# Reading a minibinder interface, round by round

The target is a bacterial DUF481 domain-containing protein: MSRYAINRRIAFIFLLLGTSEALASVVNIEDQRNDQTLGASITASGGIDGSKGTTTRRNVNVDLRIDYNSARWKRFVIASGAYRTKNDESFVDKRFYHLRAMRDISGTVSGEGFYQRSEDPYRLSKQRSLVGIGFRIAPRPDWRLGASLMHEVQHSTERTEEKALRANLYAHFRRDVAENIDFLATAYVQPRLDGSIRDHLATIQSSLQFTVNQWLVINVSVEYDHDETPPRSASRDELSWGTDFSLRF

The starting binder has 63 residues: MSIFEIALKQIEEILKDDSLSTIQKLIAISIIINTAFEKGDDDPEGMRRFLRSLARELRRHFR

In silico complex, binder last:
Amino acid sequence: MSRYAINRRIAFIFLLLGTSEALASVVNIEDQRNDQTLGASITASGGIDGSKGTTTRRNVNVDLRIDYNSARWKRFVIASGAYRTKNDESFVDKRFYHLRAMRDISGTVSGEGFYQRSEDPYRLSKQRSLVGIGFRIAPRPDWRLGASLMHEVQHSTERTEEKALRANLYAHFRRDVAENIDFLATAYVQPRLDGSIRDHLATIQSSLQFTVNQWLVINVSVEYDHDETPPRSASRDELSWGTDFSLRF
Amino acid sequence: MSIFEIALKQIEEILKDDSLSTIQKLIAISIIINTAFEKGDDDPEGMRRFLRSLARELRRHFR
């Protein structure tokens, strides 16, 4: 009896989902970092993302993350998908893959290398691939800073391929604000180095992370994205919010 | 009732429903939270109370 009533409420909530093309080009992987657990670990996550602007838009997302950490090496892989519903049919995927390895150079400095690929068949920029190398520092317990150089390859509907050299600068902050509640903030700036430096991507994300127990974390987040040279039909700025949960195995 | 008070009540109902799996509960709660933030962006005090109460209820239920 109650099972039927709850399912109808869940179905009604899903009717509020919209479709859109507006997606951030900079992806925040810092909130998911787990540098302290040695050995292998697996995290599965799912959630709802929305944006507010001219139209309200929503995506359902699913993430899988695998960490493999030793004393000097931290490595991880992320695979993600985001799904949208159009009025006529329910499909669409956005895919994201990230591989990163980090080696401690000193107590506060690490070298890192990464590969990233994102695919969105419904955007003007269908595919973006990055290879990068750089440094990450921990100047204080609450802060992580990074700087790297990246080779970017981008495919669009209008052009077959575009290459760029970019810097990647990030800052990540984490602090306990209440029992079992952390505040996280991350900022990225990715200016183009082999062209106009004004051609840059930026993002700021803030979140509250609720550590519910050993195997469950719930995140609530707000994200601001900026693309100085957006696709023709897109805004330069987008405000998004998300709610997700993470399961640790 | 405010948007956030309605959302909290809905979450409490989801948590009490023994016919839902844990994953089903988490999906529903995520949707409710997301909808509340979408509609309640002009009520920062209500949002603050909601987050505090939500953290307490989730820890109580999922210990």
């Amino acid at each position: 009896m109650s099972r039927y009533a709850i399912n109808r409420r869940i179905a009604f909530i899903f009717l509020l989902l919209g479709t859109s093309e507006a997606l951030a080009s900079v992806v925040n992987i810092e909130d998911q970092r787990n540098d302290q657990t040695l050995g292998a670990s697996i995290t599965a996550s799912g959630g709802i993302d929305g944006s507010k602007g001219t139209t309200t838009r929503r995506n359902v997302n699913v993430d899988l993350r695998i960490d493999y950490n030793s004393a000097r090496w931290k490595r991880f892989v992320i695979a993600s998908g985001a799904y949208r519903t159009k009025n006529d049919e329910s499909f669409v995927d956005k895919r994201f893959y990230h591989l990163r390895a980090m080696r401690d150079i000193s107590g506060t400095v690490s070298g890192e290398g990464f590969y990233q690929r994102s695919e969105d068949p419904y955007r003007l920029s269908k595919q973006r691939s990055l290879v990068g190398i750089g440094f990450r520092i921990a100047p204080r317990p609450d802060w992580r800073l990074g700087a790297s150089l990246m080779h970017e390859v981008q495919h669009s509907t209008e052009r077959t391929e575009e290459k760029a050299l970019r810097a990647n600068l990030y800052a990540h902050f984490r602090r306990d604000v209440a029992e079992n509640i952390d505040f996280l903030a991350t900022a990225y700036v990715q200016p183009r180095l082999d062209g106009s430096i004004r051609d840059h991507l930026a993002t700021i994300q803030s979140s509250l992370q609720f550590t519910v127990n050993q195997w469950l974390v719930i995140n609530v987040s707000v994200e601001y994205d900026h693309d100085e040279t957006p696709p023709r039909s897109a805004s330069r700025d987008e405000l998004s919010w998300g709610t997700d949960f993470s399961l640790r195995f | 009732m405010s948007i956030f008070e309605i959302a909290l009540k809905q979450i409490e109902e989801i948590l009490k429903d023994d016919s839902l799996s844990t994953i089903q509960k988490l999906i529903a709660i995520s949707i409710i939270i997301n909808t509340a933030f979408e509609k309640g962006d002009d009520d920062p005090e209500g949002m603050r109370r909601f987050l505090r109460s939500l953290a307490r209820e989730l820890r109580r239920h999922f210990r």

The site lies mainly on the target's strands. The binder's second helix rests against target Ile48, Trp241, Thr243 and Phe245, and its third against target Phe210, Val212 and Ile218. Every structure and effect on binding here comes from computation, not experiment.

Each round mutates the parent, the best binder so far.

## Round 1: positions 17, 22 and 38

With a budget only for better binders, does histidine in place of Asp17, tryptophan in place of Thr22 and alanine in place of Glu38 make a qualifying variant?

Prediction: It doesn't; binding goes down, and the parent stays. No reliable complex emerges. Asp17 and Thr22 only graze the target, whereas Glu38 pairs with target Arg58 and lies against Thr56 and Trp241. Losing that charge may matter, but the three effects cannot be separated.

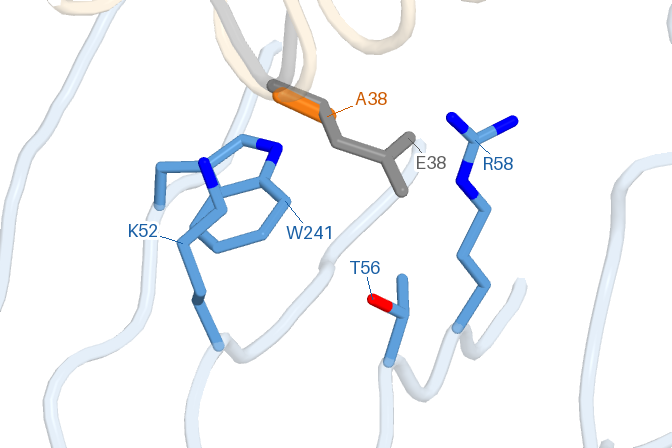
Alanine in place of Glu38 on the parent's pose near target Arg58 and Trp241, with the old side chain gray, the new one orange and target residues blue. These views use one predicted model apiece and draw its polar contacts as dashes; a bond that most other predictions lack is treated as absent in the text.

## Round 2: position 58

Does asparagine in place of Leu58 make the association less stable?

Prediction: Yes, much less stable, so the mutation is dropped. In the third helix, Leu58 sits against target Val212 and Ile218. The variant cannot be placed with confidence, plausibly because these hydrocarbon side chains offer an amide no hydrogen-bond partner.

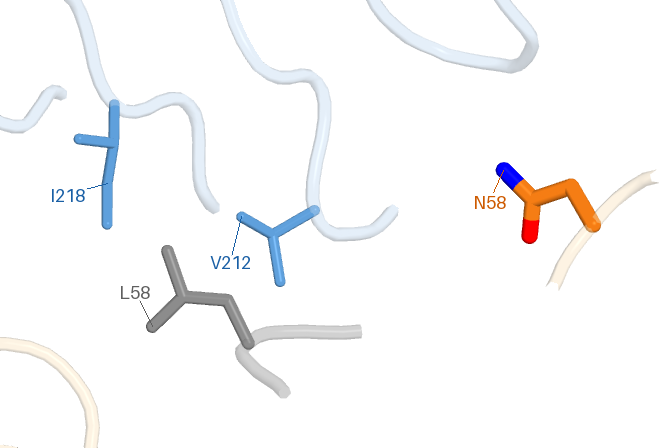
Asparagine in place of Leu58 on the parent's pose, with target Val212 and Ile218.

## Round 3: positions 19 and 58

What do asparagine in place of Ser19 and phenylalanine in place of Leu58 do to the interaction?

Prediction: They loosen it, and neither is kept. Ser19, in a loop, only brushes target Arg3. A ring may fit poorly where Leu58 meets the target, but an uncertain pose and a second mutation leave that open.

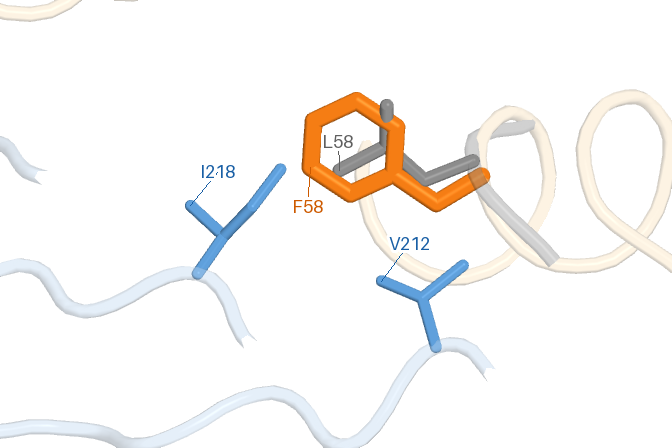
Phenylalanine in place of Leu58 on the parent's pose, with target Val212 and Ile218.

## Round 4: position 31

Is binding enhanced by aspartate in place of Ile31?

Prediction: Yes, greatly, and this becomes the parent. Ile31, in the second helix, touches target Ile13, Phe14 and Ile48. Aspartate trades that packing for a salt bridge with target Arg58, a likely source of the gain. Binder Asn34 also gives up hydrogen bonds to target Ile48 and Trp241, gaining contact with Gly242 and a backbone hydrogen bond to Thr243.

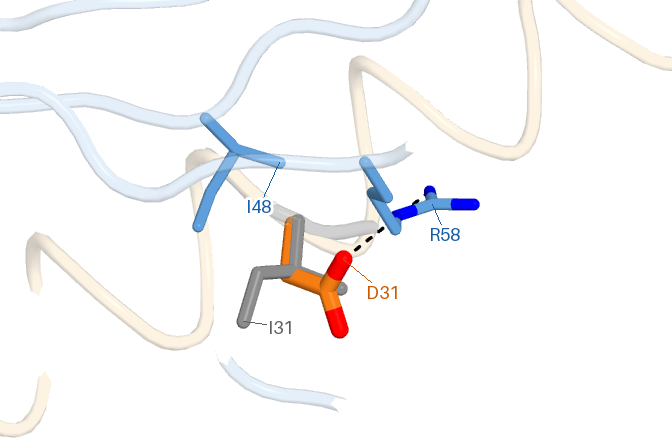
Aspartate in place of Ile31, the old binder overlaid on the new pose, with target Ile48 and Arg58.

## Round 5: positions 26 and 37

Does tyrosine in place of both Leu26 and Phe37 earn a share of a budget reserved for improvements?

Prediction: It doesn't; binding falls sharply, and the parent stands. The binder docks differently. Position 26 leaves target Leu216 and Phe245 for Phe210, Ile218, Val220 and Thr243. Position 37 leaves target Val220, hydrogen-bonds to Lys52 and lies along Leu239 to Trp241. The new contacts apparently do not compensate for the old arrangement.

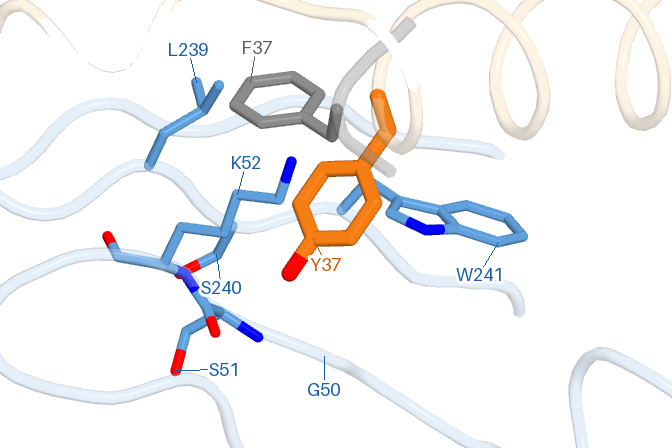
Tyrosine in place of Phe37, the old binder overlaid on the new pose, with target Lys52, Leu239 and Trp241.

## Round 6: positions 48, 59 and 62

Is the complex destabilized by isoleucine in place of Arg48 and tyrosine in place of both Arg59 and Phe62?

Prediction: Yes, severely, and all are discarded. No dependable pose results. Binder Arg48 has no consistent partner, but Arg59 hydrogen-bonds to the target backbone at Thr211 and Val212, and Phe62 nestles against target Val212, Trp215 and Leu216. Disturbing these last two is the likelier cause.

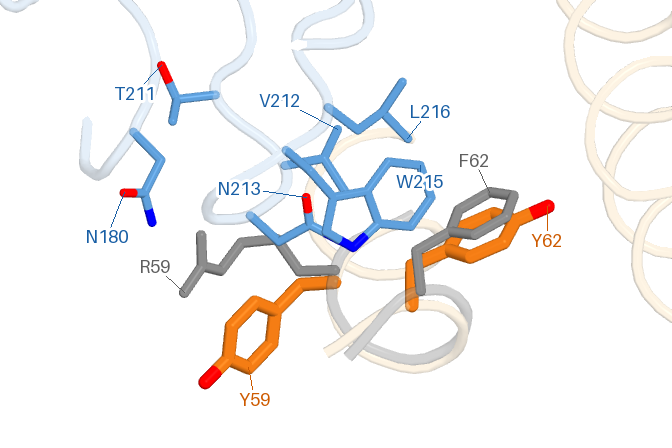
Tyrosine in place of Arg59 and Phe62 on the parent's pose, with target Thr211, Val212, Trp215 and Leu216.

## Round 7: position 58

What does isoleucine in place of Leu58 do to the interaction?

Prediction: It loosens it, so leucine stays. Isoleucine still reaches target Val212 and Ile218, but binder Arg59 stops packing against Val212, and Asn34 loses its backbone bond to target Thr243. The two side chains are isomers, which suggests that shape matters here as well as hydrophobicity.

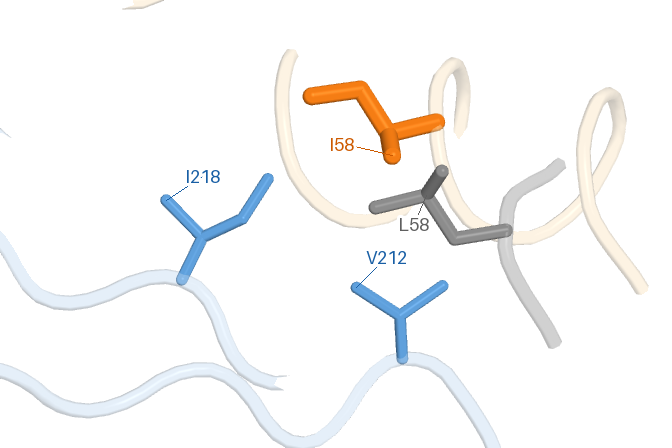
Isoleucine in place of Leu58, with target Val212 and Ile218.

## Round 8: positions 33, 34 and 47

Is binding enhanced by leucine in place of Ile33, glutamine in place of Asn34 and arginine in place of Met47?

Prediction: No, it is greatly diminished, and the parent remains. Leu33 keeps target Thr243 but loses Val220. The longer Gln34 still hydrogen-bonds to target Thr243 and extends to Asp49, Arg58 and Trp241. Arg47, replacing a marginal contact, finds no lasting partner. These contacts do not explain so large a drop.

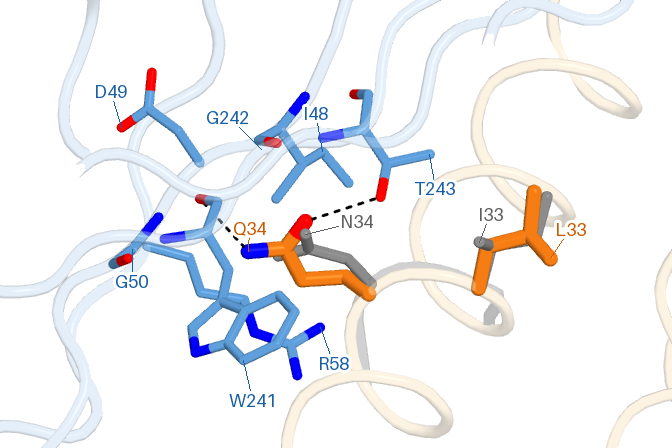
Glutamine in place of Asn34 and leucine in place of Ile33, with target Ile48, Trp241 and Thr243.

## Round 9: positions 27 and 59

If only gains are affordable, do alanine in place of Ile27 and lysine in place of Arg59 qualify?

Prediction: They don't; binding declines, and neither is retained. Alanine scarcely reaches target Phe245, which isoleucine covers. Lysine keeps the charge but lacks arginine's branched set of hydrogen-bond donors, and the bonds to target Thr211 and Val212 disappear. Either loss could be responsible.

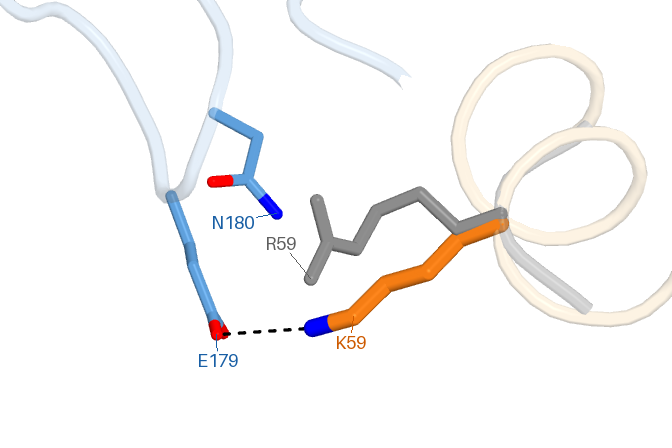
Lysine in place of Arg59, the old binder overlaid on the new pose, with target Glu179 and Asn180.

## Round 10: position 51

Does lysine in place of Leu51 make the association less stable?

Prediction: Yes, it does, and the parent is unchanged. Both side chains reach from the third helix to target Leu208 and Phe210, though binder Ile33 now loses target Val220. A charge beside this nonpolar pair is probably costly.

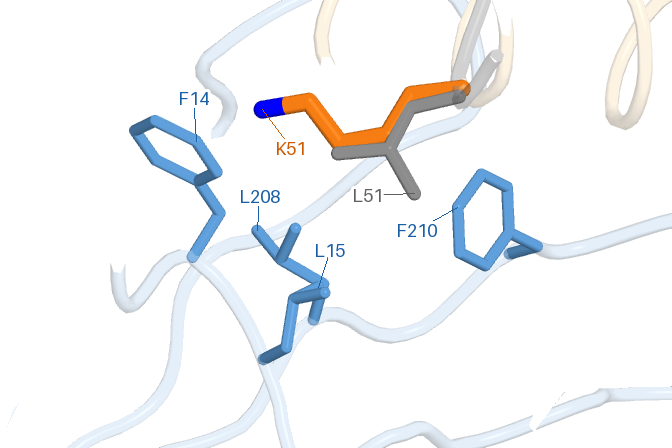
Lysine in place of Leu51, with target Leu208 and Phe210.

## Round 11: positions 41 and 62

What do methionine in place of Asp41 and glutamine in place of Phe62 do to the interaction?

Prediction: They loosen it considerably and are set aside. Methionine gives an unengaged loop position contacts with target Leu239 and Trp241. Glutamine retains only target Val212, losing Trp215, Leu216 and the backbone bond to Asn213. The missing ring seems the likelier cause, though it is not tested alone.

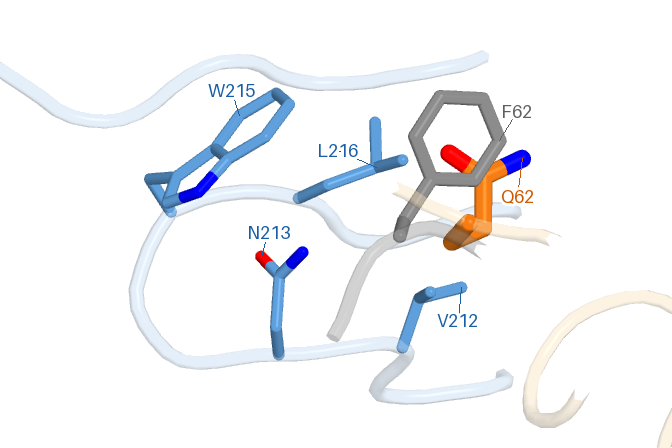
Glutamine in place of Phe62, with target Val212, Asn213, Trp215 and Leu216.

## Round 12: position 30

Does aspartate in place of Ser30 enhance binding?

Prediction: No, binding is much diminished, so serine stays. Serine simply rests on target Thr243, while aspartate hydrogen-bonds to it and to the backbone of Ile48 and Asp244. Meanwhile, binder Asn34 loses target Gly242, and Leu58 loses target Ile218. Enclosing a charge at the interface may cost more than the new bonds repay.

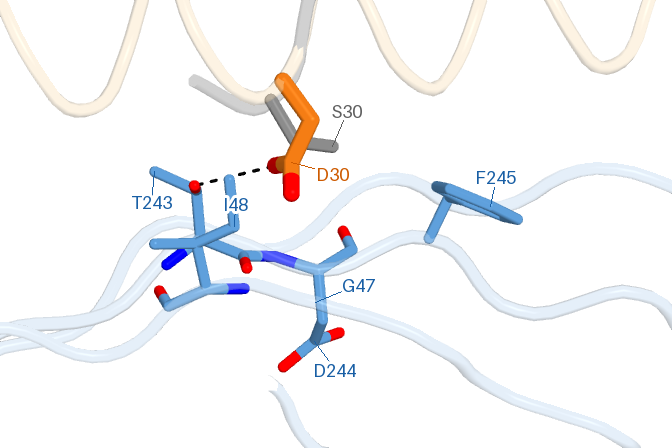
Aspartate in place of Ser30, with target Ile48, Thr243 and Asp244.

## Round 13: position 58

Does phenylalanine in place of Leu58, by itself, qualify for a budget limited to better binders?

Prediction: It doesn't; binding drops steeply, and leucine is kept. The ring holds target Ile218 but swaps Val212 for Phe210, and the binder shifts. Binder Leu51 loses target Phe210 and Arg59 loses its packing on Val212, although Asp41 gains a salt bridge to target Lys52. Alongside asparagine and isoleucine, this suggests a spot suited to leucine's size and shape.

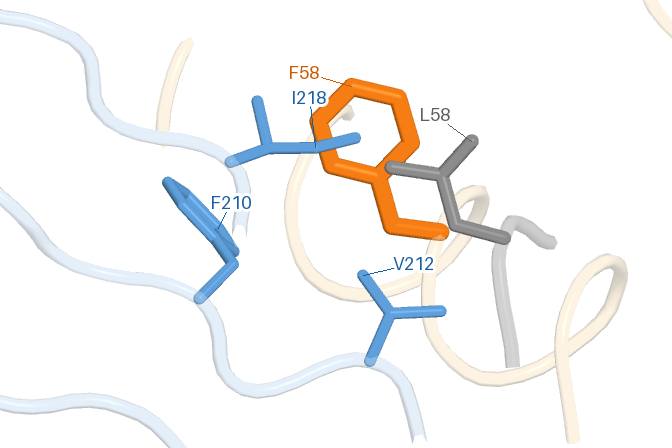
Phenylalanine in place of Leu58, with target Phe210, Val212 and Ile218.

## Round 14: positions 37 and 62

Do tyrosine in place of Phe37 and glutamine in place of Phe62 destabilize the association?

Prediction: Yes, markedly, and the parent holds. The modelled pose is unreliable. Both mutations add polarity where the binder meets nonpolar target residues, Val220 for Phe37 and the Trp215 patch for Phe62. Each has appeared in another unfavorable combination, but never alone.

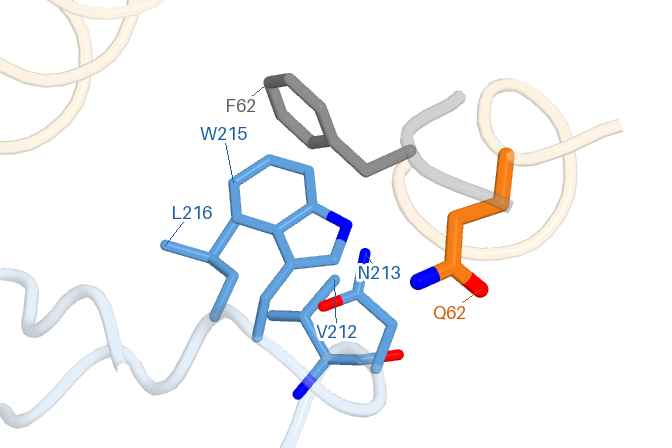
Glutamine in place of Phe62 on the parent's pose, with target Val212, Trp215 and Leu216.

## Round 15: positions 30 and 47

What do valine in place of Ser30 and phenylalanine in place of Met47 do to the interaction?

Prediction: They tighten it, giving a new parent. Valine extends the contact from target Thr243 to Asp244 and Phe245, without aspartate's charge. Phe47 reaches target Leu208, whereas methionine only skims Ile13. The added nonpolar packing, from either or both, appears to outweigh contacts lost by binder Ile33 and Asn34.

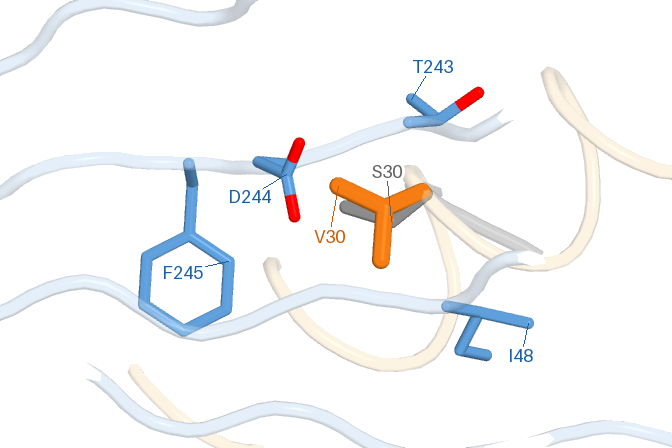
Valine in place of Ser30, with target Thr243, Asp244 and Phe245.

## Round 16: positions 41 and 55

Is binding enhanced by phenylalanine in place of Asp41 and serine in place of Ala55?

Prediction: Yes, enhanced, and both carry forward. Phe41 brings the loop against target Trp241, and binder Asn34 regains target Gly242. Serine, like alanine, hardly meets target Phe210. The aromatic contact is the more evident explanation, though the pair is not separated.

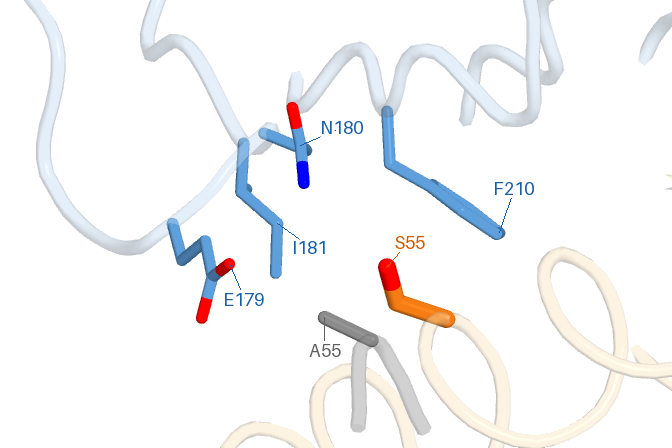
Serine in place of Ala55, with target Ile181 and Phe210.

## Round 17: positions 9, 37 and 51

On that same budget, do glutamate in place of Lys9, valine in place of Phe37 and tyrosine in place of Leu51 qualify?

Prediction: They qualify; binding goes up, and all three are kept. Binder position 9 has no regular partner either way. Valine gives up nearly all of Phe37's contact with target Val220, Val222 and Trp241. Tyrosine spreads from target Phe210 to Ile181 and Leu208, and binder Ser55 also reaches Ile181. Binder Glu38 trades its salt bridge with target Arg58 for contact with Lys52. Wider coverage by an uncharged ring may explain the gain, but no mutation is isolated.

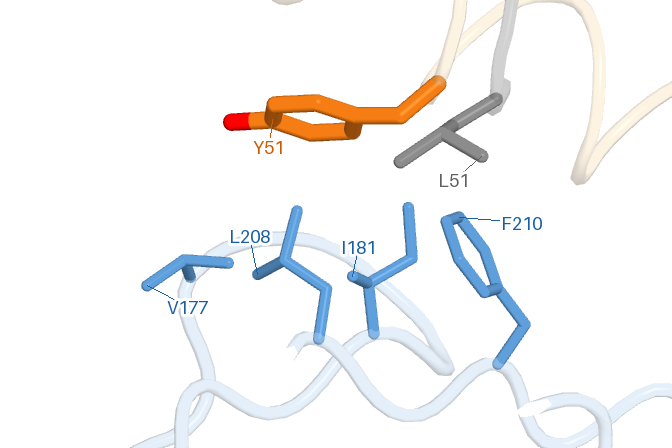
Tyrosine in place of Leu51, with target Ile181, Leu208 and Phe210.

## The resulting design

The best design comes from round 17: MSIFEIALEQIEEILKDDSLSTIQKLIAIVDIINTAVEKGFDDPEGFRRFYRSLSRELRRHFR

It carries Glu9, Val30, Asp31, Val37, Phe41, Phe47, Tyr51 and Ser55. Its modelled interface is confident, and its predicted binding is far better than the starting binder's.

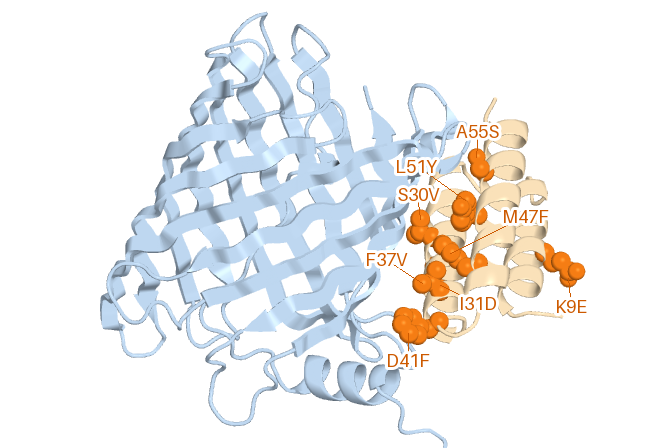
The whole final complex, with the target pale blue, the binder pale orange and side chains that differ from the start as orange spheres.

## What this target wants

Along the binder's second helix, the predictions favor nonpolar Leu26, Ile27 and Val30 against target Phe245, with Asn34 hydrogen-bonding to target Thr243. Aspartate at 31 gives the clearest single gain, although in the final model it rests on target Ile48 and its salt bridge to Arg58 is no longer evident.

Along the third helix, they favor Leu58 at target Val212, Arg59 bonding to the neighboring target backbone, and Phe62 against target Trp215 and Leu216. Aromatic side chains at binder 41, 47 and 51 cover target Trp241, Leu208 and Phe210, though each is supported only in combination.

The predictions disfavor aspartate at 30, lysine at 51, and asparagine, isoleucine or phenylalanine at 58. Every combination that alters 59 or 62 also fares worse. Extra hydrogen bonds alone do not ensure a predicted gain; each side chain's shape and charge need to suit the patch it faces.